A minibinder for a putative cupin superfamily sugar epimerase

The target was a putative cupin superfamily sugar epimerase from Actinomycetes, or possibly one domain of it, with this sequence: MRSDDLIASLDLAPHPEGGCFRRVYTSPLSLGDRAAVTSIYYLMTSAQPEGRLHRNRSDILHYHLEGGPIDYLLLGPDGDLRHERLHADRRDLLVPGGCWKASRLPAGVTYALVAEVVTPGFDFADHEFGTEAALAGSPHLDELRPFLHP

The starting design was a helical minibinder of 73 residues: GIDAFLAMSDEEKVDLIADMVRREGDPEIAMEEIAREYVEIPGERVEIFRAVQGMSPEAWSELYDRLEEIKAQ

Computed backbone of the complex, before any changes:
Amino acid sequence: MRSDDLIASLDLAPHPEGGCFRRVYTSPLSLGDRAAVTSIYYLMTSAQPEGRLHRNRSDILHYHLEGGPIDYLLLGPDGDLRHERLHADRRDLLVPGGCWKASRLPAGVTYALVAEVVTPGFDFADHEFGTEAALAGSPHLDELRPFLHP
Amino acid sequence: GIDAFLAMSDEEKVDLIADMVRREGDPEIAMEEIAREYVEIPGERVEIFRAVQGMSPEAWSELYDRLEEIKAQ
Repeated sequence: MRSDDLIASLDLAPHPEGGCFRRVYTSPLSLGDRAAVTSIYYLMTSAQPEGRLHRNRSDILHYHLEGGPIDYLLLGPDGDLRHERLHADRRDLLVPGGCWKASRLPAGVTYALVAEVVTPGFDFADHEFGTEAALAGSPHLDELRPFLHP
Repeated sequence: GIDAFLAMSDEEKVDLIADMVRREGDPEIAMEEIAREYVEIPGERVEIFRAVQGMSPEAWSELYDRLEEIKAQ
């Protein structure tokens, strides 16, 4: 399977959000108390076709590299939910800091490989998984509930 | 080696991952350190991925709770 080849050739490891990844770059330059930028490969496969809902302080740029389409559900600070798709006809997506993001591989898609660039660079202290409590009062909770951790 | 990782129960895998995240402060670094300890050849990364993905929903829930607890400290 192509996804197995990618896991081996790109030296990927499991990601807590689902899928698998490898850190590609951590800038030696700083922006405040973080690296200026970090980046990863991120691979989603049909074995776990949903990325868990999470929020980060930093902006995250996504670039579609290979495979089938991948869908994102984005809940902004204004409470609006957006659906965005990355594939050959739209390869880049900015998720601004403070937005909730979940991801999904459409039915029949076996994998998608994405680059993610995080600025200011990723720090686990800035990361938050979605919970029912965090989404309390959102009219979109029912749609997002499948992306919360079990 | 890889066989030692695969023989762990889901609870043992969760403990290993959470303990490594606590030590390293970053789950991405922690998962790479685990791979370095248990993987000898690149193809074995597929085995780790499948083993982690195959953990029960209860194990995943426990892992998420442990990771959030680590951030609160």

The site ran from the target's first helix (Asp4, Ile7, Ala8) through a loop (Asp11, Leu12) to a stretch containing Pro14, His15, Pro16, Phe21 and Arg23. Beside these lay target Phe122, Phe124, His127 and Phe129, and the end of the chain at His149 and Pro150. The binder met this surface mainly with three helices. All structures here were predicted, and every verdict on binding was computed from them rather than measured.

The first step changed binder Arg50 to Leu, and the prediction was that the binder would likely bind the target less well. The helical arginine had formed a salt bridge with target Asp4, whereas leucine only grazed target Ala47. Binder Phe49 gained packing against Ala47, but this apparently did not repay the lost charge pair. Arg50 was kept.

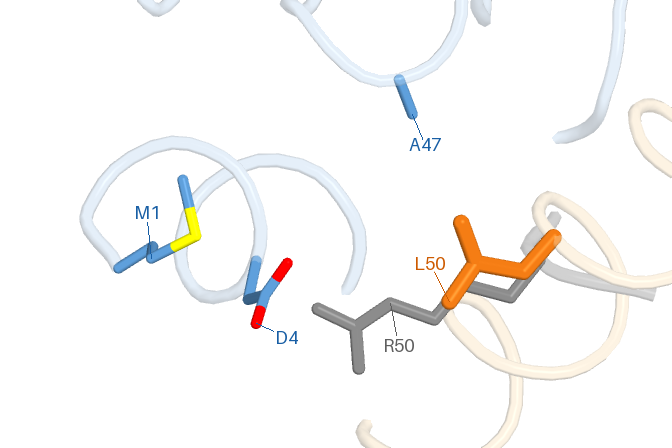
Arg50 to Leu near target Met1, Asp4 and Ala47, with the old side chain in gray, the new one in orange and target residues in blue. In every panel, a dashed line is a polar contact in that particular model; the text follows the consensus of the predictions, so the two can differ.

As a result of changing binder Asp26 to Leu, predicted affinity decreased sharply. From the loop preceding one of the contact helices, the aspartate had paired with target Arg23 and rested against Phe122. The variant could not be placed on the target with confidence. Leucine cannot answer a positive charge, and aspartates ahead of a helix often steady its first turn, so either loss may have mattered. Asp26 stayed.

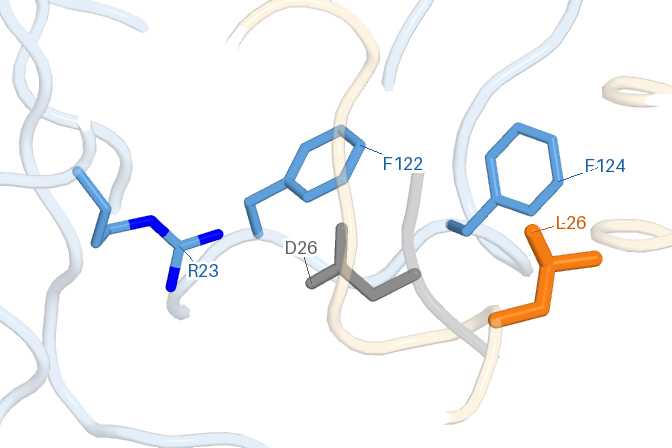
Asp26 to Leu, with the variant laid onto the earlier design's pose, near target Arg23, Phe122 and Phe124.

Where binder Pro57 was changed to Asp, modelled affinity climbed. At the start of the binder's last helix, proline had packed against target Pro150. Aspartate hardly reached that residue, while farther along the helix Glu68 came to rest on target Phe129. The local contacts did not explain the gain, although an acidic residue generally suits the amino end of a helix. This became the best design so far.

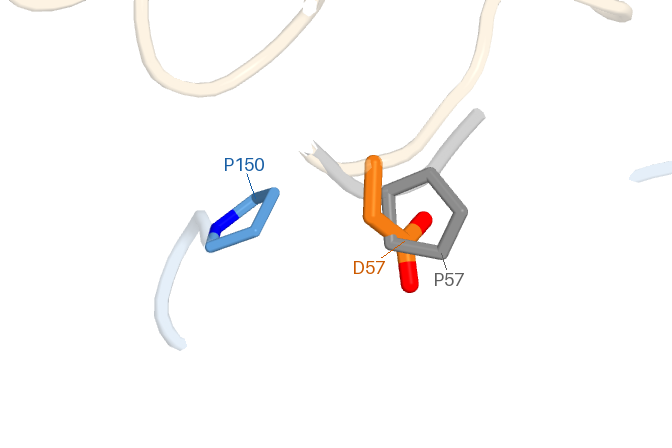
Pro57 to Asp beside target Pro150.

Predicted binding, given binder Glu32 to Ser, dropped. The helical glutamate had made only glancing contact with target Asp11 and Ala13, and serine was similarly distant from Ala13 and Phe21. Binder Glu68, however, lost its packing on target Phe129. Serine favors helices less than glutamate does, so the effect may have been indirect. Glu32 was retained.

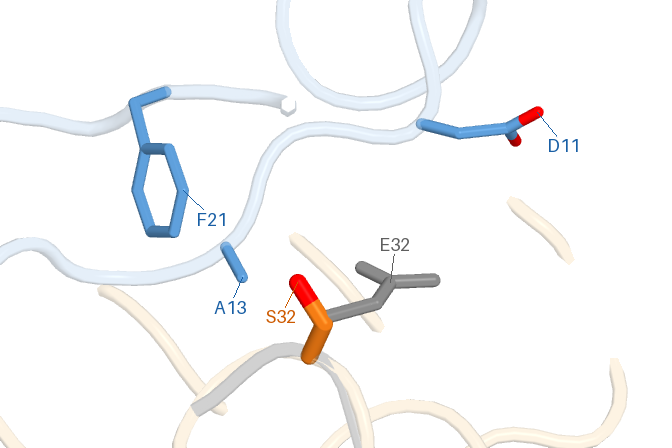
Glu32 to Ser near target Asp11, Ala13 and Phe21.

Under the paired binder substitutions Met31 to Val and Lys71 to Thr, computed binding was much worse. Met31 had lain across target Pro14, Pro16 and Phe21. Lys71, near the end of the last helix, had packed on target Phe124, Ala125 and His127 and hydrogen-bonded to the His127 backbone. No reliable arrangement of the complex emerged. Both replacements were shorter and branched near the backbone, but their effects could not be separated, and neither was kept.

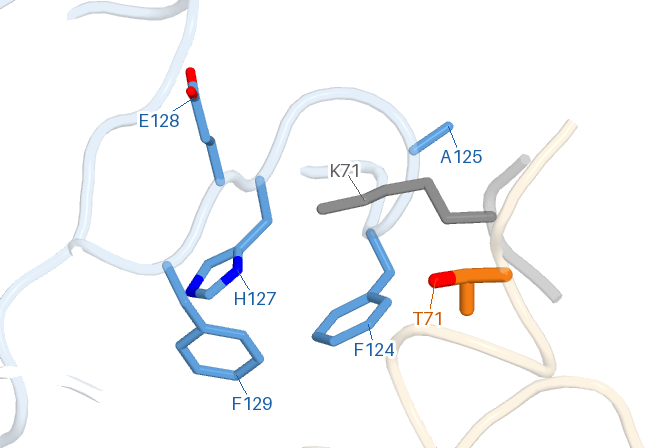
Lys71 to Thr near target Phe124, Ala125, His127, Glu128 and Phe129.

The next step gave the binder Gln53 to Asn, with which it was expected to bind better. At the end of the middle contact helix, glutamine had packed on target Ala47 and hydrogen-bonded to its backbone. The shorter amide merely brushed Ala47 and Gln48, while binder Ser61 gained packing on target Pro150. A lost hydrogen bond is no obvious route to improvement, and the contacts left the cause unclear. Asn53 joined Asp57 in the best design so far.

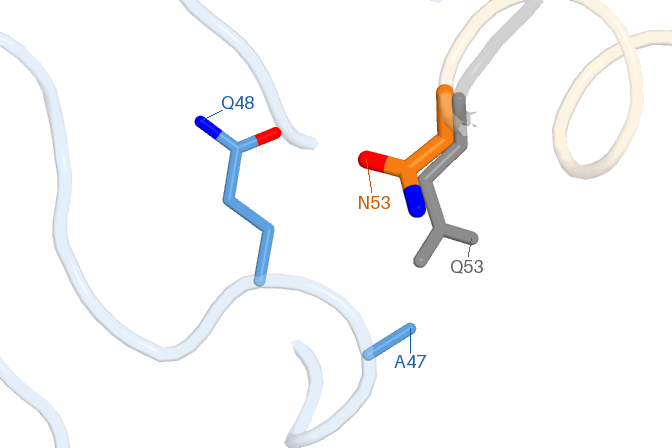
Gln53 to Asn beside target Ala47 and Gln48.

As a result of binder Met31 to Val together with Trp60 to Asp, predicted affinity fell steeply. Valine still touched target Pro14 and Phe21, but met Ala13 in place of Pro16. In the last helix, Trp60 had packed on target Pro16 and Arg52, whereas aspartate made only a backbone hydrogen bond with His149. Binder Leu67 moved onto Pro16, one of several shifts across the interface. Losing both original partners of that proline may have been costly, though neither substitution could be blamed alone. Both were discarded.

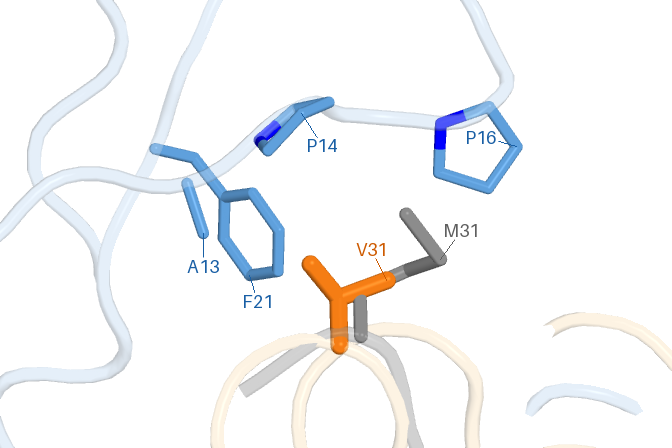
Met31 to Val near target Ala13, Pro14, Pro16 and Phe21.

Where binder Ala35 became Asn, computed affinity slipped. The alanine, a helical turn beyond Met31, had scarcely touched target Ala13. Asparagine added a hydrogen bond to the backbone of target Leu12, and some packing appeared elsewhere, but binder Arg45 lost its packing on Leu12 and Met31 left Pro16. The larger polar side chain seemed to win its bond by disturbing its neighbors. Ala35 remained.

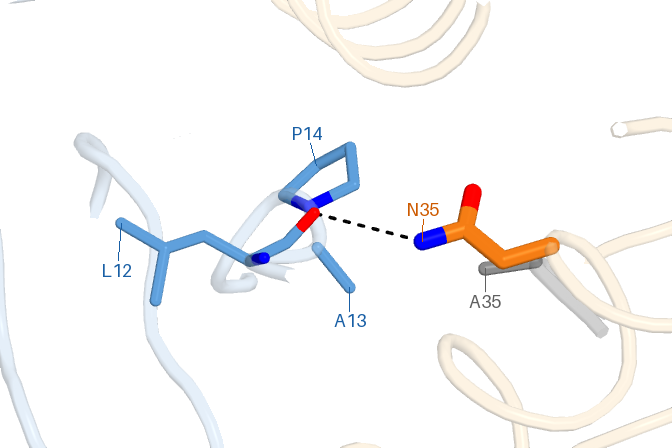
Ala35 to Asn near target Leu12, Ala13 and Pro14.

Modelled binding, given binder Arg45 to Lys and Lys71 to Tyr, dropped greatly. From the middle contact helix, Arg45 had packed against target Asp11 and Leu12, hydrogen-bonded to their backbones and formed a salt bridge with Asp11. Lys71 had reached the target's His127 backbone across Phe124 and Ala125. The variant's position on the target was uncertain. Lysine lacks arginine's broad array of hydrogen-bond donors, and tyrosine trades a flexible charged chain for a rigid ring, so either could have been responsible. The pair was not adopted.

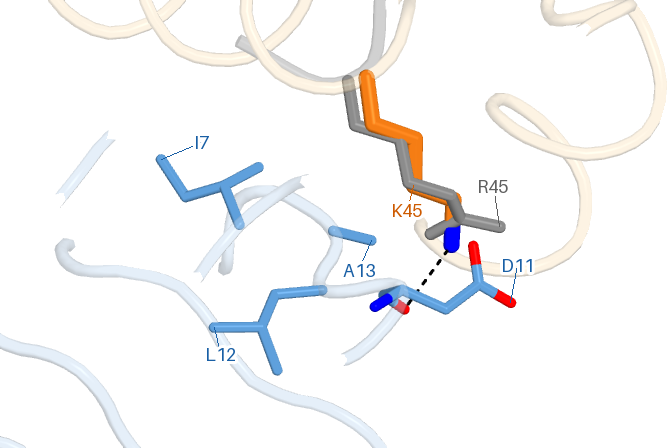
Arg45 to Lys near target Ile7, Asp11, Leu12 and Ala13.

Under binder Phe49 to Met, predicted binding was worse. The ring had projected from the middle contact helix onto target Ile7, Pro14, Gly19 and Cys20. Methionine kept Ile7 and Cys20 but missed Pro14 and Gly19, and binder Tyr64 lost both its hydrogen bond to the target's Pro16 backbone and its packing on Pro150. The flexible chain appeared to fit this largely nonpolar patch less well, and Phe49 was carried into the next step.

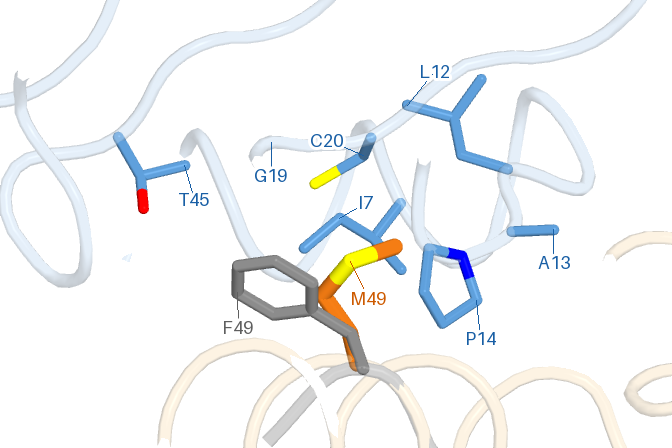
Phe49 to Met among target Ile7, Leu12, Ala13, Pro14, Gly19, Cys20 and Thr45.

Given Met31 to Asp, the binder was predicted to bind far more weakly. Methionine's packing on target Pro14, Pro16 and Phe21 gave way to a complex with no dependable geometry. A short carboxylate would shed water on meeting these rings and find no countercharge among them, which plausibly accounted for the result. Met31 was kept.

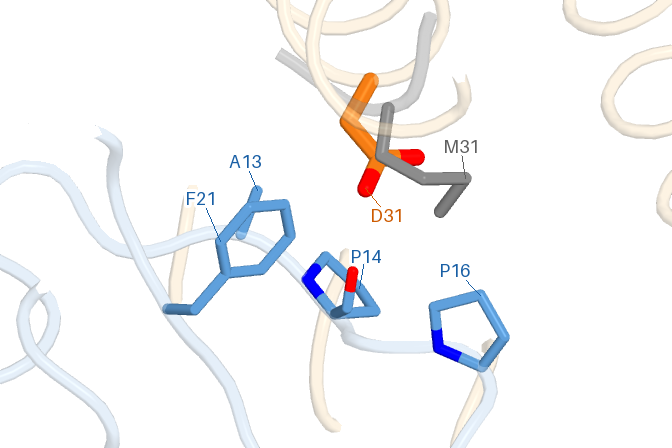
Met31 to Asp near target Ala13, Pro14, Pro16 and Phe21.

After binder Asp57 was changed to Glu, computed affinity held about level. Both acids only skimmed target Pro150, so the extra length seemed to matter little at the edge of the interface. Asp57 stayed in the best design so far.

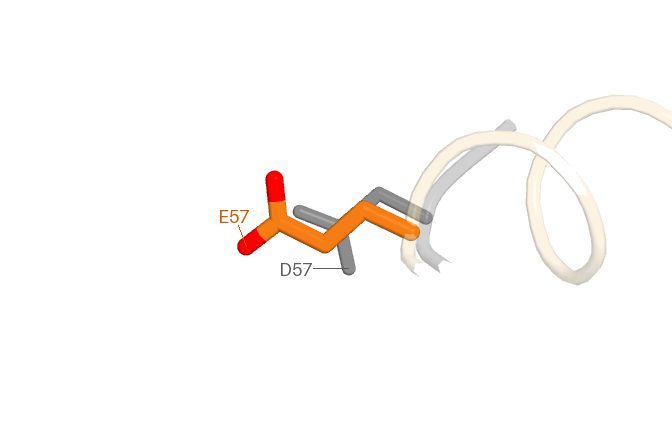
Asp57 to Glu, with no target residue close enough to be drawn.

Where binder Met31 was changed to Gln, modelled affinity fell a long way. Glutamine has nearly the same length and no charge, yet it kept only target Phe21 and lost Pro14 and Pro16. Binder Phe49 also left Pro14, and Arg45 and Leu67 lost packing on target Leu12 and Phe129, respectively. Taken with the aspartate and valine variants, this suggested that the position needed both reach and nonpolar character. Methionine again stayed.

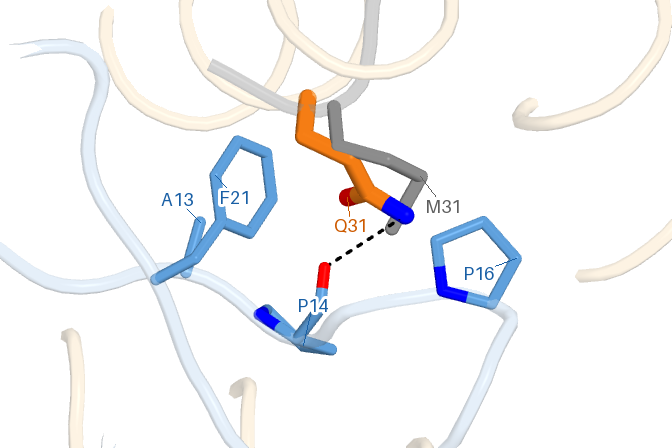
Met31 to Gln near target Ala13, Pro14, Pro16 and Phe21.

Predicted binding, given binder Lys71 to Leu, dropped. Leucine still packed on target Phe124, but lost Ala125 and the hydrogen bond to the His127 backbone. Binder Asp26, Trp60 and Leu67 also lost packing, although Glu28 gained some on target Pro16. Lysine probably served here by combining a long hydrocarbon stem with a charged tip, which leucine, threonine and tyrosine all lack. It was retained.

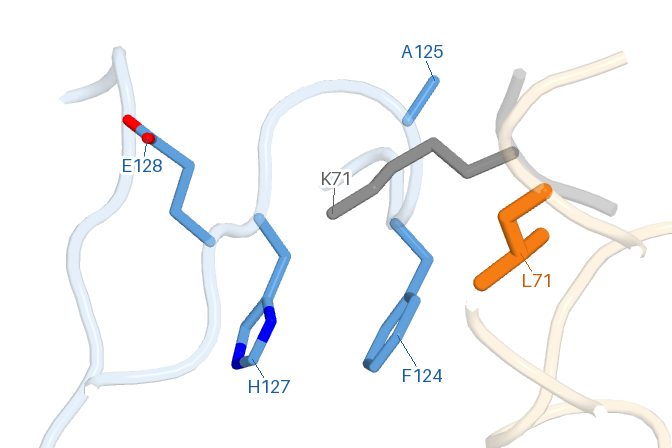
Lys71 to Leu near target Phe124, Ala125, His127 and Glu128.

Under binder Phe49 to Val combined with Leu67 to Phe, computed binding was better. Valine kept target Ile7, Pro14 and Cys20 and exchanged Gly19 for Ala13. In the last helix, Phe67 packed on target Pro16 and Phe124, where leucine had met Phe124 and Phe129. Binder Glu28 and Met31 gained packing on target Pro16 and His15, respectively, and Asn53 hydrogen-bonded to the Gly19 backbone, though Asp26, Ser61 and Tyr64 lost contacts. Compact valine, which unlike methionine stayed on Pro14, may have let the helix settle, while the new ring suited the target's proline and phenylalanine. Neither was tested alone, and both entered the best design so far.

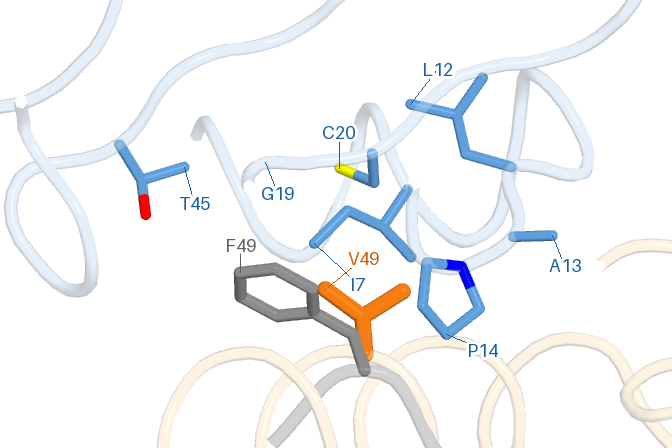
Phe49 to Val among target Ile7, Leu12, Ala13, Pro14, Gly19, Cys20 and Thr45.

With binder Glu32 to Arg and Arg45 to Lys, the design was expected to bind much less well. Glu32 had by then been packing on target Phe21, but arginine found no lasting partner. Lys45 preserved the salt bridge with target Asp11 while losing the packing and backbone hydrogen bonds at Asp11 and Leu12, and binder Pro42 left target Ala8. Charge alone did not reproduce Arg45's contacts, although the substitution at position 32 may have shared in the decline. Both were dropped.

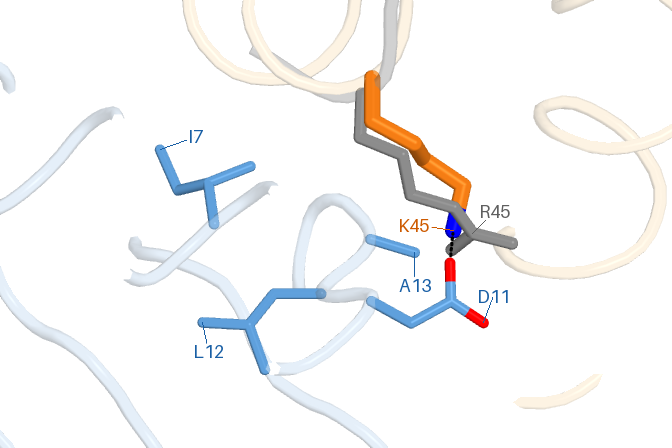
Arg45 to Lys near target Ile7, Asp11, Leu12 and Ala13.

The best design overall carried Phe49 to Val, Gln53 to Asn, Pro57 to Asp and Leu67 to Phe. It was predicted to bind far better than the starting design, with a confidently modelled interface, and had this sequence: GIDAFLAMSDEEKVDLIADMVRREGDPEIAMEEIAREYVEIPGERVEIVRAVNGMSDEAWSELYDRFEEIKAQ

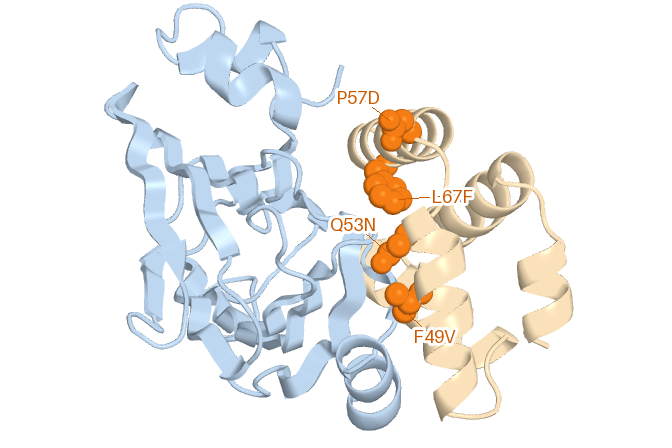
The whole final complex, with the target in pale blue, the binder in pale orange and side chains that differ from the start as orange spheres.

For this target, the predictions favored nonpolar cover over Pro14 and Pro16. Binder Met31 spanned both, supported by Val49 on Pro14 and by Trp60 and Phe67 on Pro16, with Phe67 also meeting target Phe124. Around that center they favored long, charged binder side chains: Arg45 at the target's Asp11 and Leu12 loop, Arg50 opposite Asp4, and Lys71 reaching the His127 backbone. They also favored acids at binder positions 26 and 32, alanine at 35, asparagine at 53 and either acid at 57. The changes they disfavored were polar residues at 31, methionine at 49, and leucine in place of the charges at 26, 50 or 71. Shortening Met31 or Trp60 and exchanging Arg45 for lysine also looked best avoided, though the evidence on valine at 31, aspartate at 60 and lysine at 45 came only from paired substitutions.